A helical minibinder against Trichoplax phospholipase A2

The starting design is a 65-residue minibinder that lays two helices across a largely loop-built surface of phospholipase A2 from Trichoplax. All structures and binding effects here are computed predictions, and none has been measured.

Target sequence: MKVFCLVIAALFVACEAKNADRSALNFQSMISYTTGRSALAFNGYGNWCGLGPYFSTPATVDKIDECCRSHDNCYSDTGCNLLQWEVLNPYDWHKNSAGRITCDDAWGTCDRANCECDRVAAECFASYPYNCDYAPLSYKLFC

Starting binder: MSQRLFELLMMLVQLGEQFVKFQERAEKEGVSEEQTQEFLEKFERRKPALLAMIEEAIEEEARQQ

In silico complex, binder last:
């Protein structure tokens, strides 16, 4: 019911935002690249990933969740946006000849700051084991 | 349906899951008005961005048919 209502509303509301989204999956692409795992694995993981935290100052559940808390703090420290998880970050990045993620925007810009936050988080996710006990419900079937 | 559209629709499902997760935690543990506003701000900022991406993906599939 709730999901169906959201999808229906989407079809009527979203017309004017069309041109903003070509680079909007930058973080998701980084996550897929570093982890080999769909970015869907992380949206809602633990207490801090996605829209978290869901209460005042929860403990992290593991190292993946710590990556998310650090990512949230990184965005907050930049002062560049208020979203802890931004779907439409339009920064430029590439993989260098060594396969390493490289942010391309000028230092001192918000695009550079957001890219560096996302790069660190994506690399962090790849450094630690994923625990399906904390996975978002919709992703548990792929565990 | 394309892989991109499928992933975007799943992200919308996950947004709903996180809303339900907040409601359940709020009932169980209680939340302040400030915590509620913080959550709703994040939710309402992400929702239209995601909806816009879904619309673009639908239009892109229509153009390729």
């Amino acid at each position: 019911m709730k999901v169906f209502c959201l999808v229906i509303a989407a079809l009527f509301v979203a017309c004017e935002a069309k041109n903003a989204d070509r680079s909007a999956l930058n973080f998701q692409s980084m996550i897929s690249y570093t982890t080999g795992r769909s970015a869907l694995a992380f949206n809602g993981y633990g207490n801090w990933c996605g829209l978290g935290p869901y209460f005042s100052t929860p403990a992290t559940v593991d190292k993946i969740d710590e990556c998310c808390r650090s990512h949230d703090n990184c965005y907050s420290d930049t002062g560049c946006n208020l979203l802890q998880w931004e779907v439409l970050n339009p920064y430029d990045w590439h993989k260098n000849s060594a396969g390493r993620i490289t942010c391309d925007d000028a230092w001192g810009t918000c695009d550079r700051a957001n890219c560096e936050c996302d790069r660190v988080a994506a690399e962090c996710f790849a450094s630690y084991p994923y625990n399906c006990d904390y996975a978002p419900l919709s992703y548990k079937l792929f565990c | 349906m394309s892989q991109r559209l499928f992933e975007l629709l799943m992200m919308l499902v996950q947004l709903g899951e996180q809303f339900v997760k907040f409601q359940e935690r709020a009932e169980k543990e209680g939340v302040s008005e400030e915590q509620t506003q913080e959550f709703l701000e994040k939710f309402e900022r992400r929702k239209p961005a995601l909806l816009a991406m879904i619309e673009e993906a639908i239009e892109e599939e229509a153009r390729q048919q």

On the binder's first helix, M10 and M11 rest against target L40, and Q14, E17, Q18 and K21 hydrogen-bond to a stretch that includes target N43, G46, Y54 and S138. Binder L15 and Q18 join F39, K42, F43 and R46 of the second helix around target L51. Each step makes substitutions in the best design so far, called the parent, and is compared with it.

For R25A/P48A, the model expects binding to rise. Binder R25 hydrogen-bonds to target N47 and lies against F55, whereas alanine only grazes Y54 and F55. Binder E29 now reaches target F55, perhaps using the vacated space. Position 48 has no lasting contact either way, but replacing proline may steady the second helix. The effects cannot be separated, and both substitutions are carried forward.

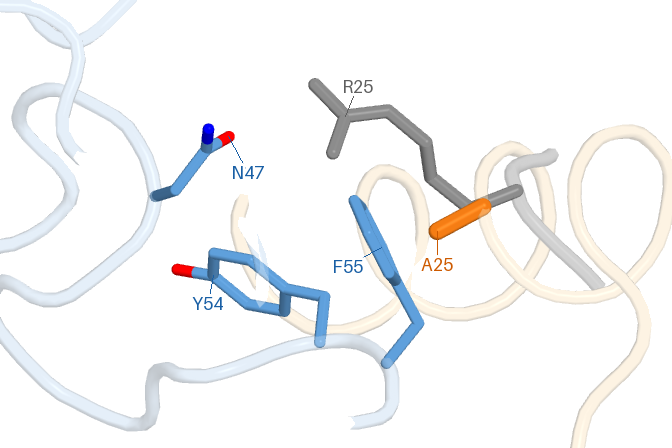
R25A beside target N47, Y54 and F55, with the old side chain gray, the new one orange and target residues blue. Throughout, dashed lines are the polar contacts of just the one model drawn; the description keeps to bonds found in a majority of the models.

With Q18Y/A25N/F39N applied, predicted binding is greatly reduced. In the parent, Q18 hydrogen-bonds to target N43, Y54 and the L51 backbone, binder F39 covers target L51 and Y54, and binder A25 makes little contact. The variant cannot be placed reliably, so crowding at 18 and lost hydrophobic cover at 39 are only possible causes. The parent stays.

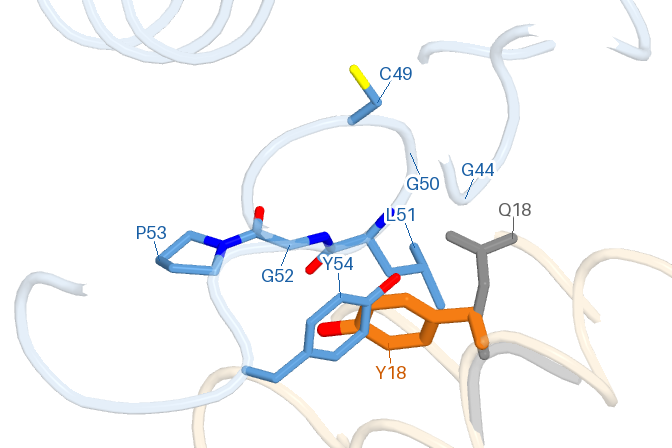
Q18Y, with the variant laid onto the parent's pose, near target G44, L51 and Y54.

R4E/Q18L/F43I seems to diminish modelled affinity sharply and is dropped. Binder R4 only brushes target L25, which directs suspicion to the other two positions. Leucine cannot make the side-chain hydrogen bonds of binder Q18, and isoleucine may fit target L51 less well than binder F43. No dependable complex emerges to check this.

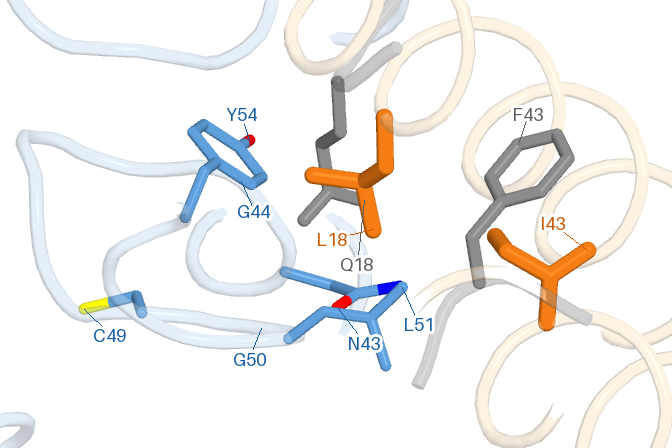
Q18L/F43I near target N43, L51 and Y54.

E56A appears inconsequential for predicted binding. Neither side chain at this second-helix position keeps contact with the target, so there is presumably little to gain or lose. The parent retains E56.

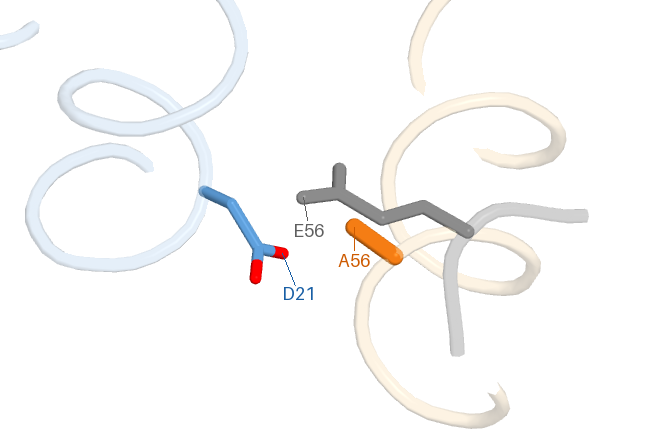
E56A, shown with target D21.

Next comes E17A/K42V/R45Y, predicted to be a far looser binder than the parent. Binder E17 hydrogen-bonds to the side chain and backbone of target S138, and binder K42 to the backbone of target L51 and G52. Alanine and valine lack the polar tips for this, a plausible cost, although the variant's placement is uncertain. Binder R45 only skims target residues 81 to 84, but tyrosine there could also be at fault. None is kept.

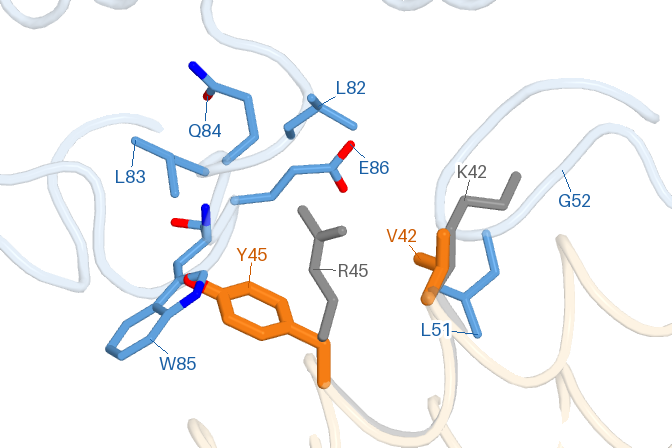
K42V/R45Y, with the variant laid onto the parent's pose, near target L51, G52 and L82 through E86.

The thing to know about Q18W is that it greatly weakens the computed interaction. Besides making its hydrogen bonds, binder Q18 nestles among target N43, G44, L51 and Y54. Tryptophan is probably too bulky here and cannot both donate and accept as an amide does. There is no trustworthy structure to show this, but the single substitution ties the loss to position 18. Glutamine stays.

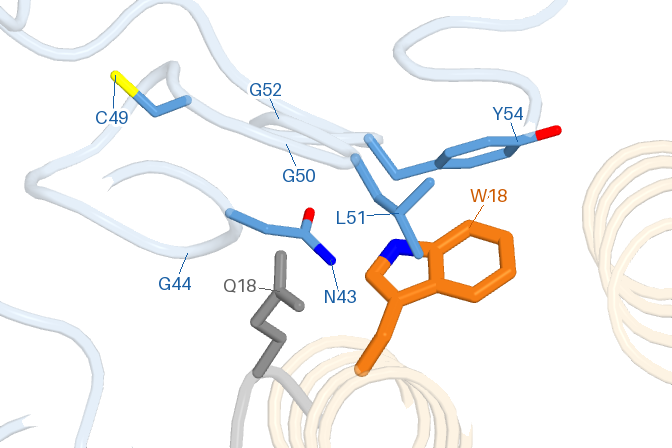
Q18W among target N43, G44, L51 and Y54.

For M11F, the model expects binding to hold. In this parent the methionine touches target V87, while phenylalanine lies against Q28, A39, L40 and N43. Binder Q14 loses its packing against target N43, and binder R46 against target E86, which may offset the gain. The parent is unchanged.

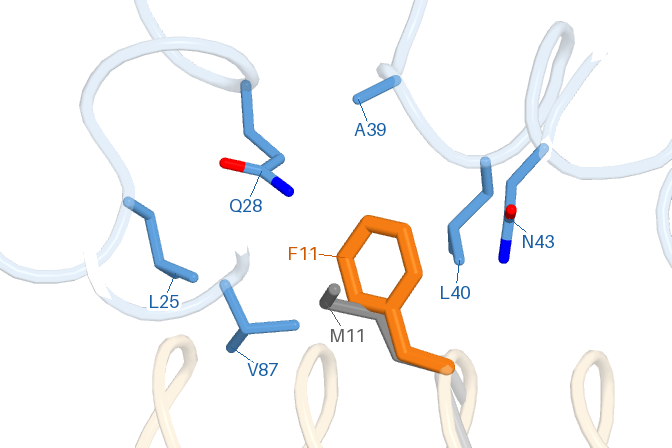
M11F near target Q28, A39, L40, N43 and V87.

With Q18H/F43L applied, binding is predicted to be reduced, and the pair is set aside. Histidine keeps the hydrogen bonds to target N43 and Y54 but not the one to the L51 backbone, and leucine at 43 loses steady contact. Binder L15 also leaves target L51, while binder K21 and K42 lose backbone bonds to target G46 and L51, respectively. Together these suggest a looser hold on the L51 loop.

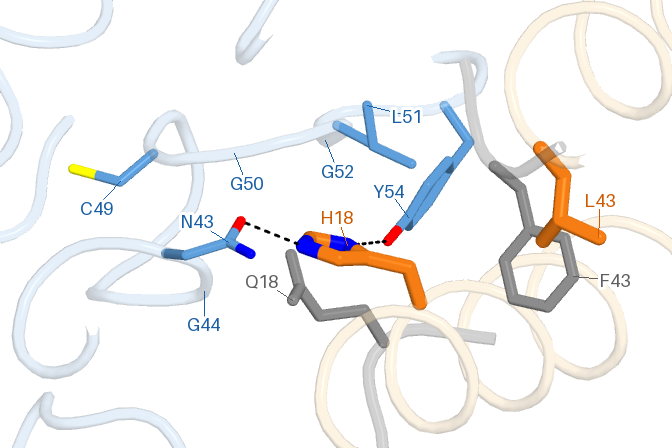
Q18H/F43L near target N43, G50, L51 and Y54.

Q35H seems to enhance predicted affinity. The glutamine simply rests against target S56, whereas histidine hydrogen-bonds to the P53 backbone and contacts P53 and F55. A flat ring with polar nitrogens probably suits this mixture of ring surfaces and exposed backbone. The gain comes despite a lost salt bridge between binder R46 and target E86, and H35 enters the parent.

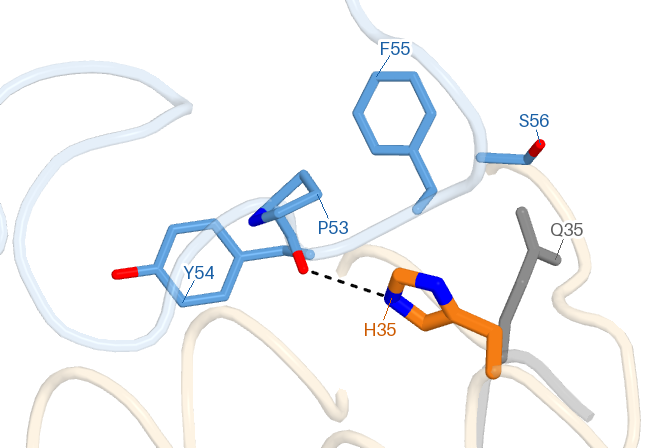
Q35H beside target P53, Y54, F55 and S56.

M11F/F22H/E29H appears beneficial to modelled binding. Binder M11 has only glancing contacts in this parent, while F11 meets target Q28, A39, L40, N43 and E86, again at the expense of binder Q14's packing against N43. The histidines at 22 and 29 preserve contact with target Y54 and F55, respectively. Since M11F alone makes little difference in an earlier parent, the gain may come from the histidines or the combination; the contacts do not say which. All three are carried forward.

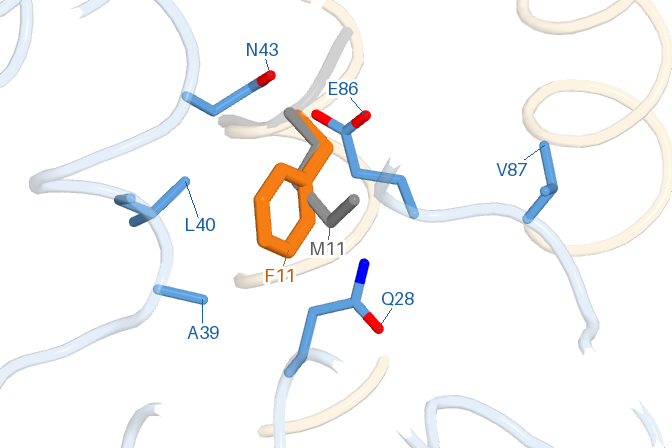
M11F near target Q28, A39, L40, N43 and E86.

We turn to L15Q/R46Y, expected to bind about as tightly as the parent. Glutamine at 15 nearly loses target L51. Tyrosine at 46 keeps contact with target L51 and W85 and adds V87, but gives up the W85 backbone bond and E86 salt bridge that arginine makes in this parent. Binder R45 takes over that bridge, possibly compensating. Neither substitution is adopted.

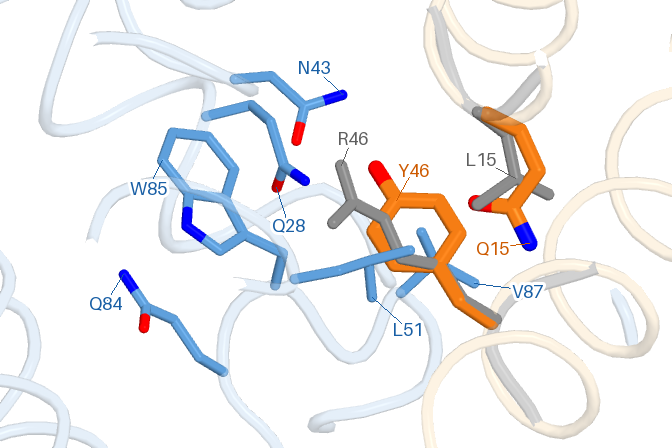
L15Q/R46Y, with the parent laid onto the new pose, near target L51, W85 and V87.

The point about L15F/H29F is that it severely weakens the predicted interaction. Binder L15 touches target L51, and the larger phenylalanine also reaches N43 and W85, while the new ring at 29 largely loses target F55. The binder shifts, its Q18 losing the hydrogen bond to target Y54 and its E17 losing contact with target L137. Extra bulk at 15 may push the helix out of place. The parent stands.

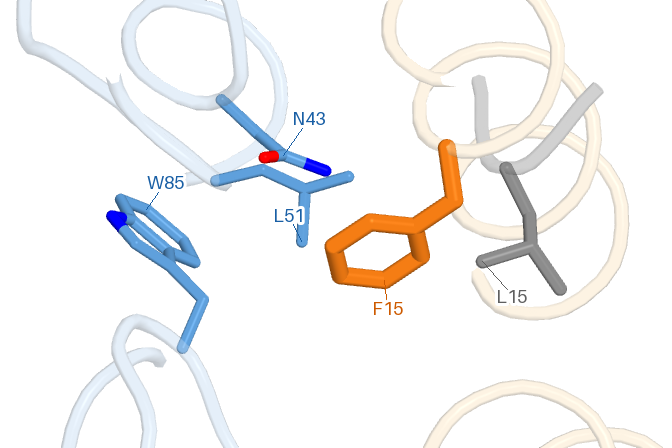
L15F, with the parent laid onto the new pose, near target N43, L51 and W85.

For K21L/A25M, the model expects binding to fall. Leucine still touches target Y54 but cannot replace lysine's hydrogen bonds to the backbone of target G44 and G46, a likely cost. Methionine meets the same target residues as alanine, Y54 and F55, and binder H35 switches its backbone bond from target P53 to Y54. Both substitutions are discarded.

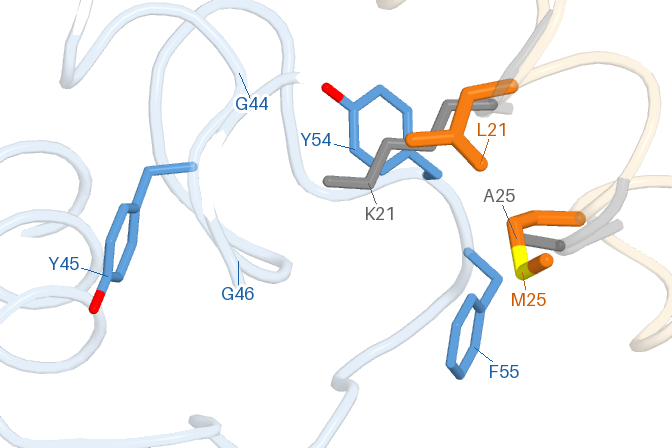
K21L/A25M near target G44, G46, Y54 and F55.

With L15Q/K42H applied, computed binding is much reduced, so the parent remains. Glutamine at 15 no longer holds target L51. Histidine at 42 trades lysine's bonds to the target L51 and G52 backbone for one to Y54. The binder moves, and its Q18 and K21 lose contacts with target Y54. Because L15Q is tolerated alongside R46Y, the shorter reach of histidine is the likelier cause, though it is not isolated.

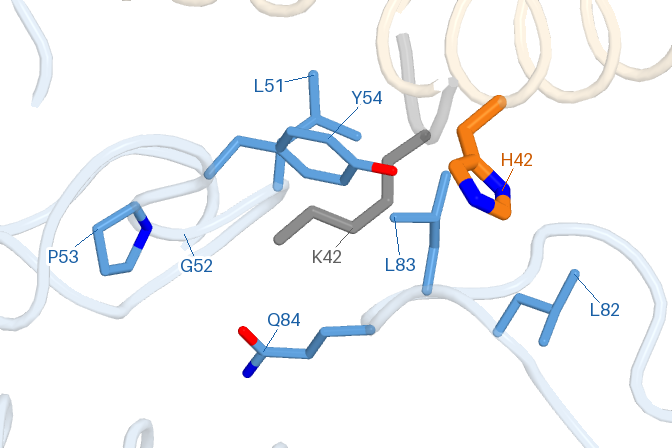
K42H near target L51, G52, Y54 and L83.

E17S/F43E seems to diminish predicted affinity greatly and is not kept. Serine may be too short to reach target S138 as binder E17 does, and glutamate at 43 would put a charge where phenylalanine covers the hydrophobic target L51. With no reliable placement of the variant, both explanations are inferences.

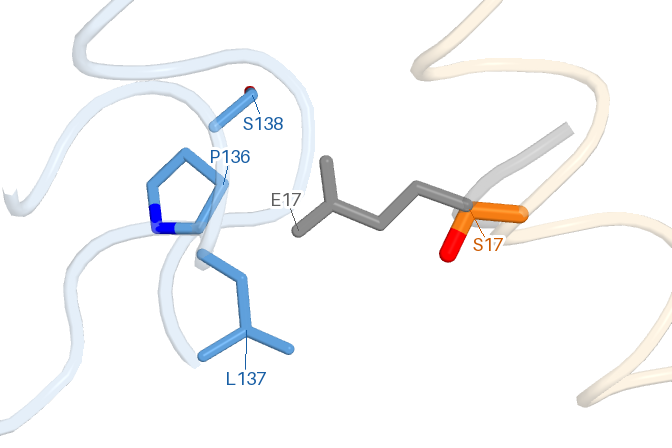
E17S beside target P136, L137 and S138.

E17K/Q18E/H22F appears highly detrimental to modelled binding and is also dropped. The complex is too uncertain to read. Phenylalanine at 22 contacts target Y54 in earlier parents, as histidine does now, so the other changes are more suspect. One reverses the charge facing target S138, and the other removes the amide donor beside the target L51 backbone.

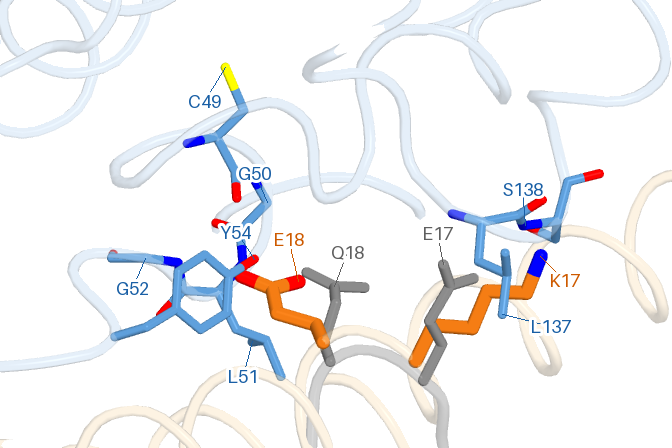
E17K/Q18E, with the variant laid onto the parent's pose, near target L51, Y54, L137 and S138.

The best design overall carries M11F/F22H/R25A/E29H/Q35H/P48A. It is predicted to bind far better than the start, and its interface is modelled with confidence.

Final binder: MSQRLFELLMFLVQLGEQFVKHQEAAEKHGVSEEHTQEFLEKFERRKAALLAMIEEAIEEEARQQ

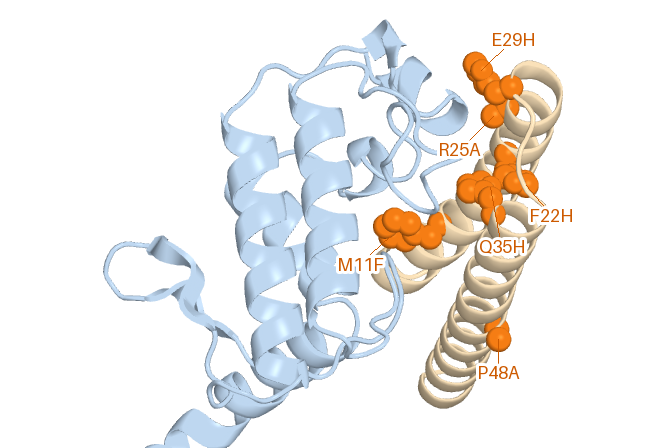
The final complex, with the target pale blue, the binder pale orange and side chains that differ from the start as orange spheres.

Against this target, the predictions favor a binder that surrounds target L51 with hydrophobic side chains, here L15, F39 and F43, and hydrogen-bonds to the nearby backbone. Glutamine at binder position 18 has the clearest support, since every variant replacing it fares worse. Combined substitutions also argue for lysines at 21 and 42, which reach the target backbone, and glutamate at 17, facing target S138.

Along target P53 to F55, the predictions favor histidine at binder position 35. Alanines at 25 and 48 help as a pair, and phenylalanine at 11 helps together with histidines at 22 and 29. What they suggest avoiding is bulk or lost hydrogen bonding at 18 and, less certainly, a large ring at 15, a smaller or charged residue at 43, and side chains at 17, 21 or 42 that cannot keep the existing hydrogen bonds.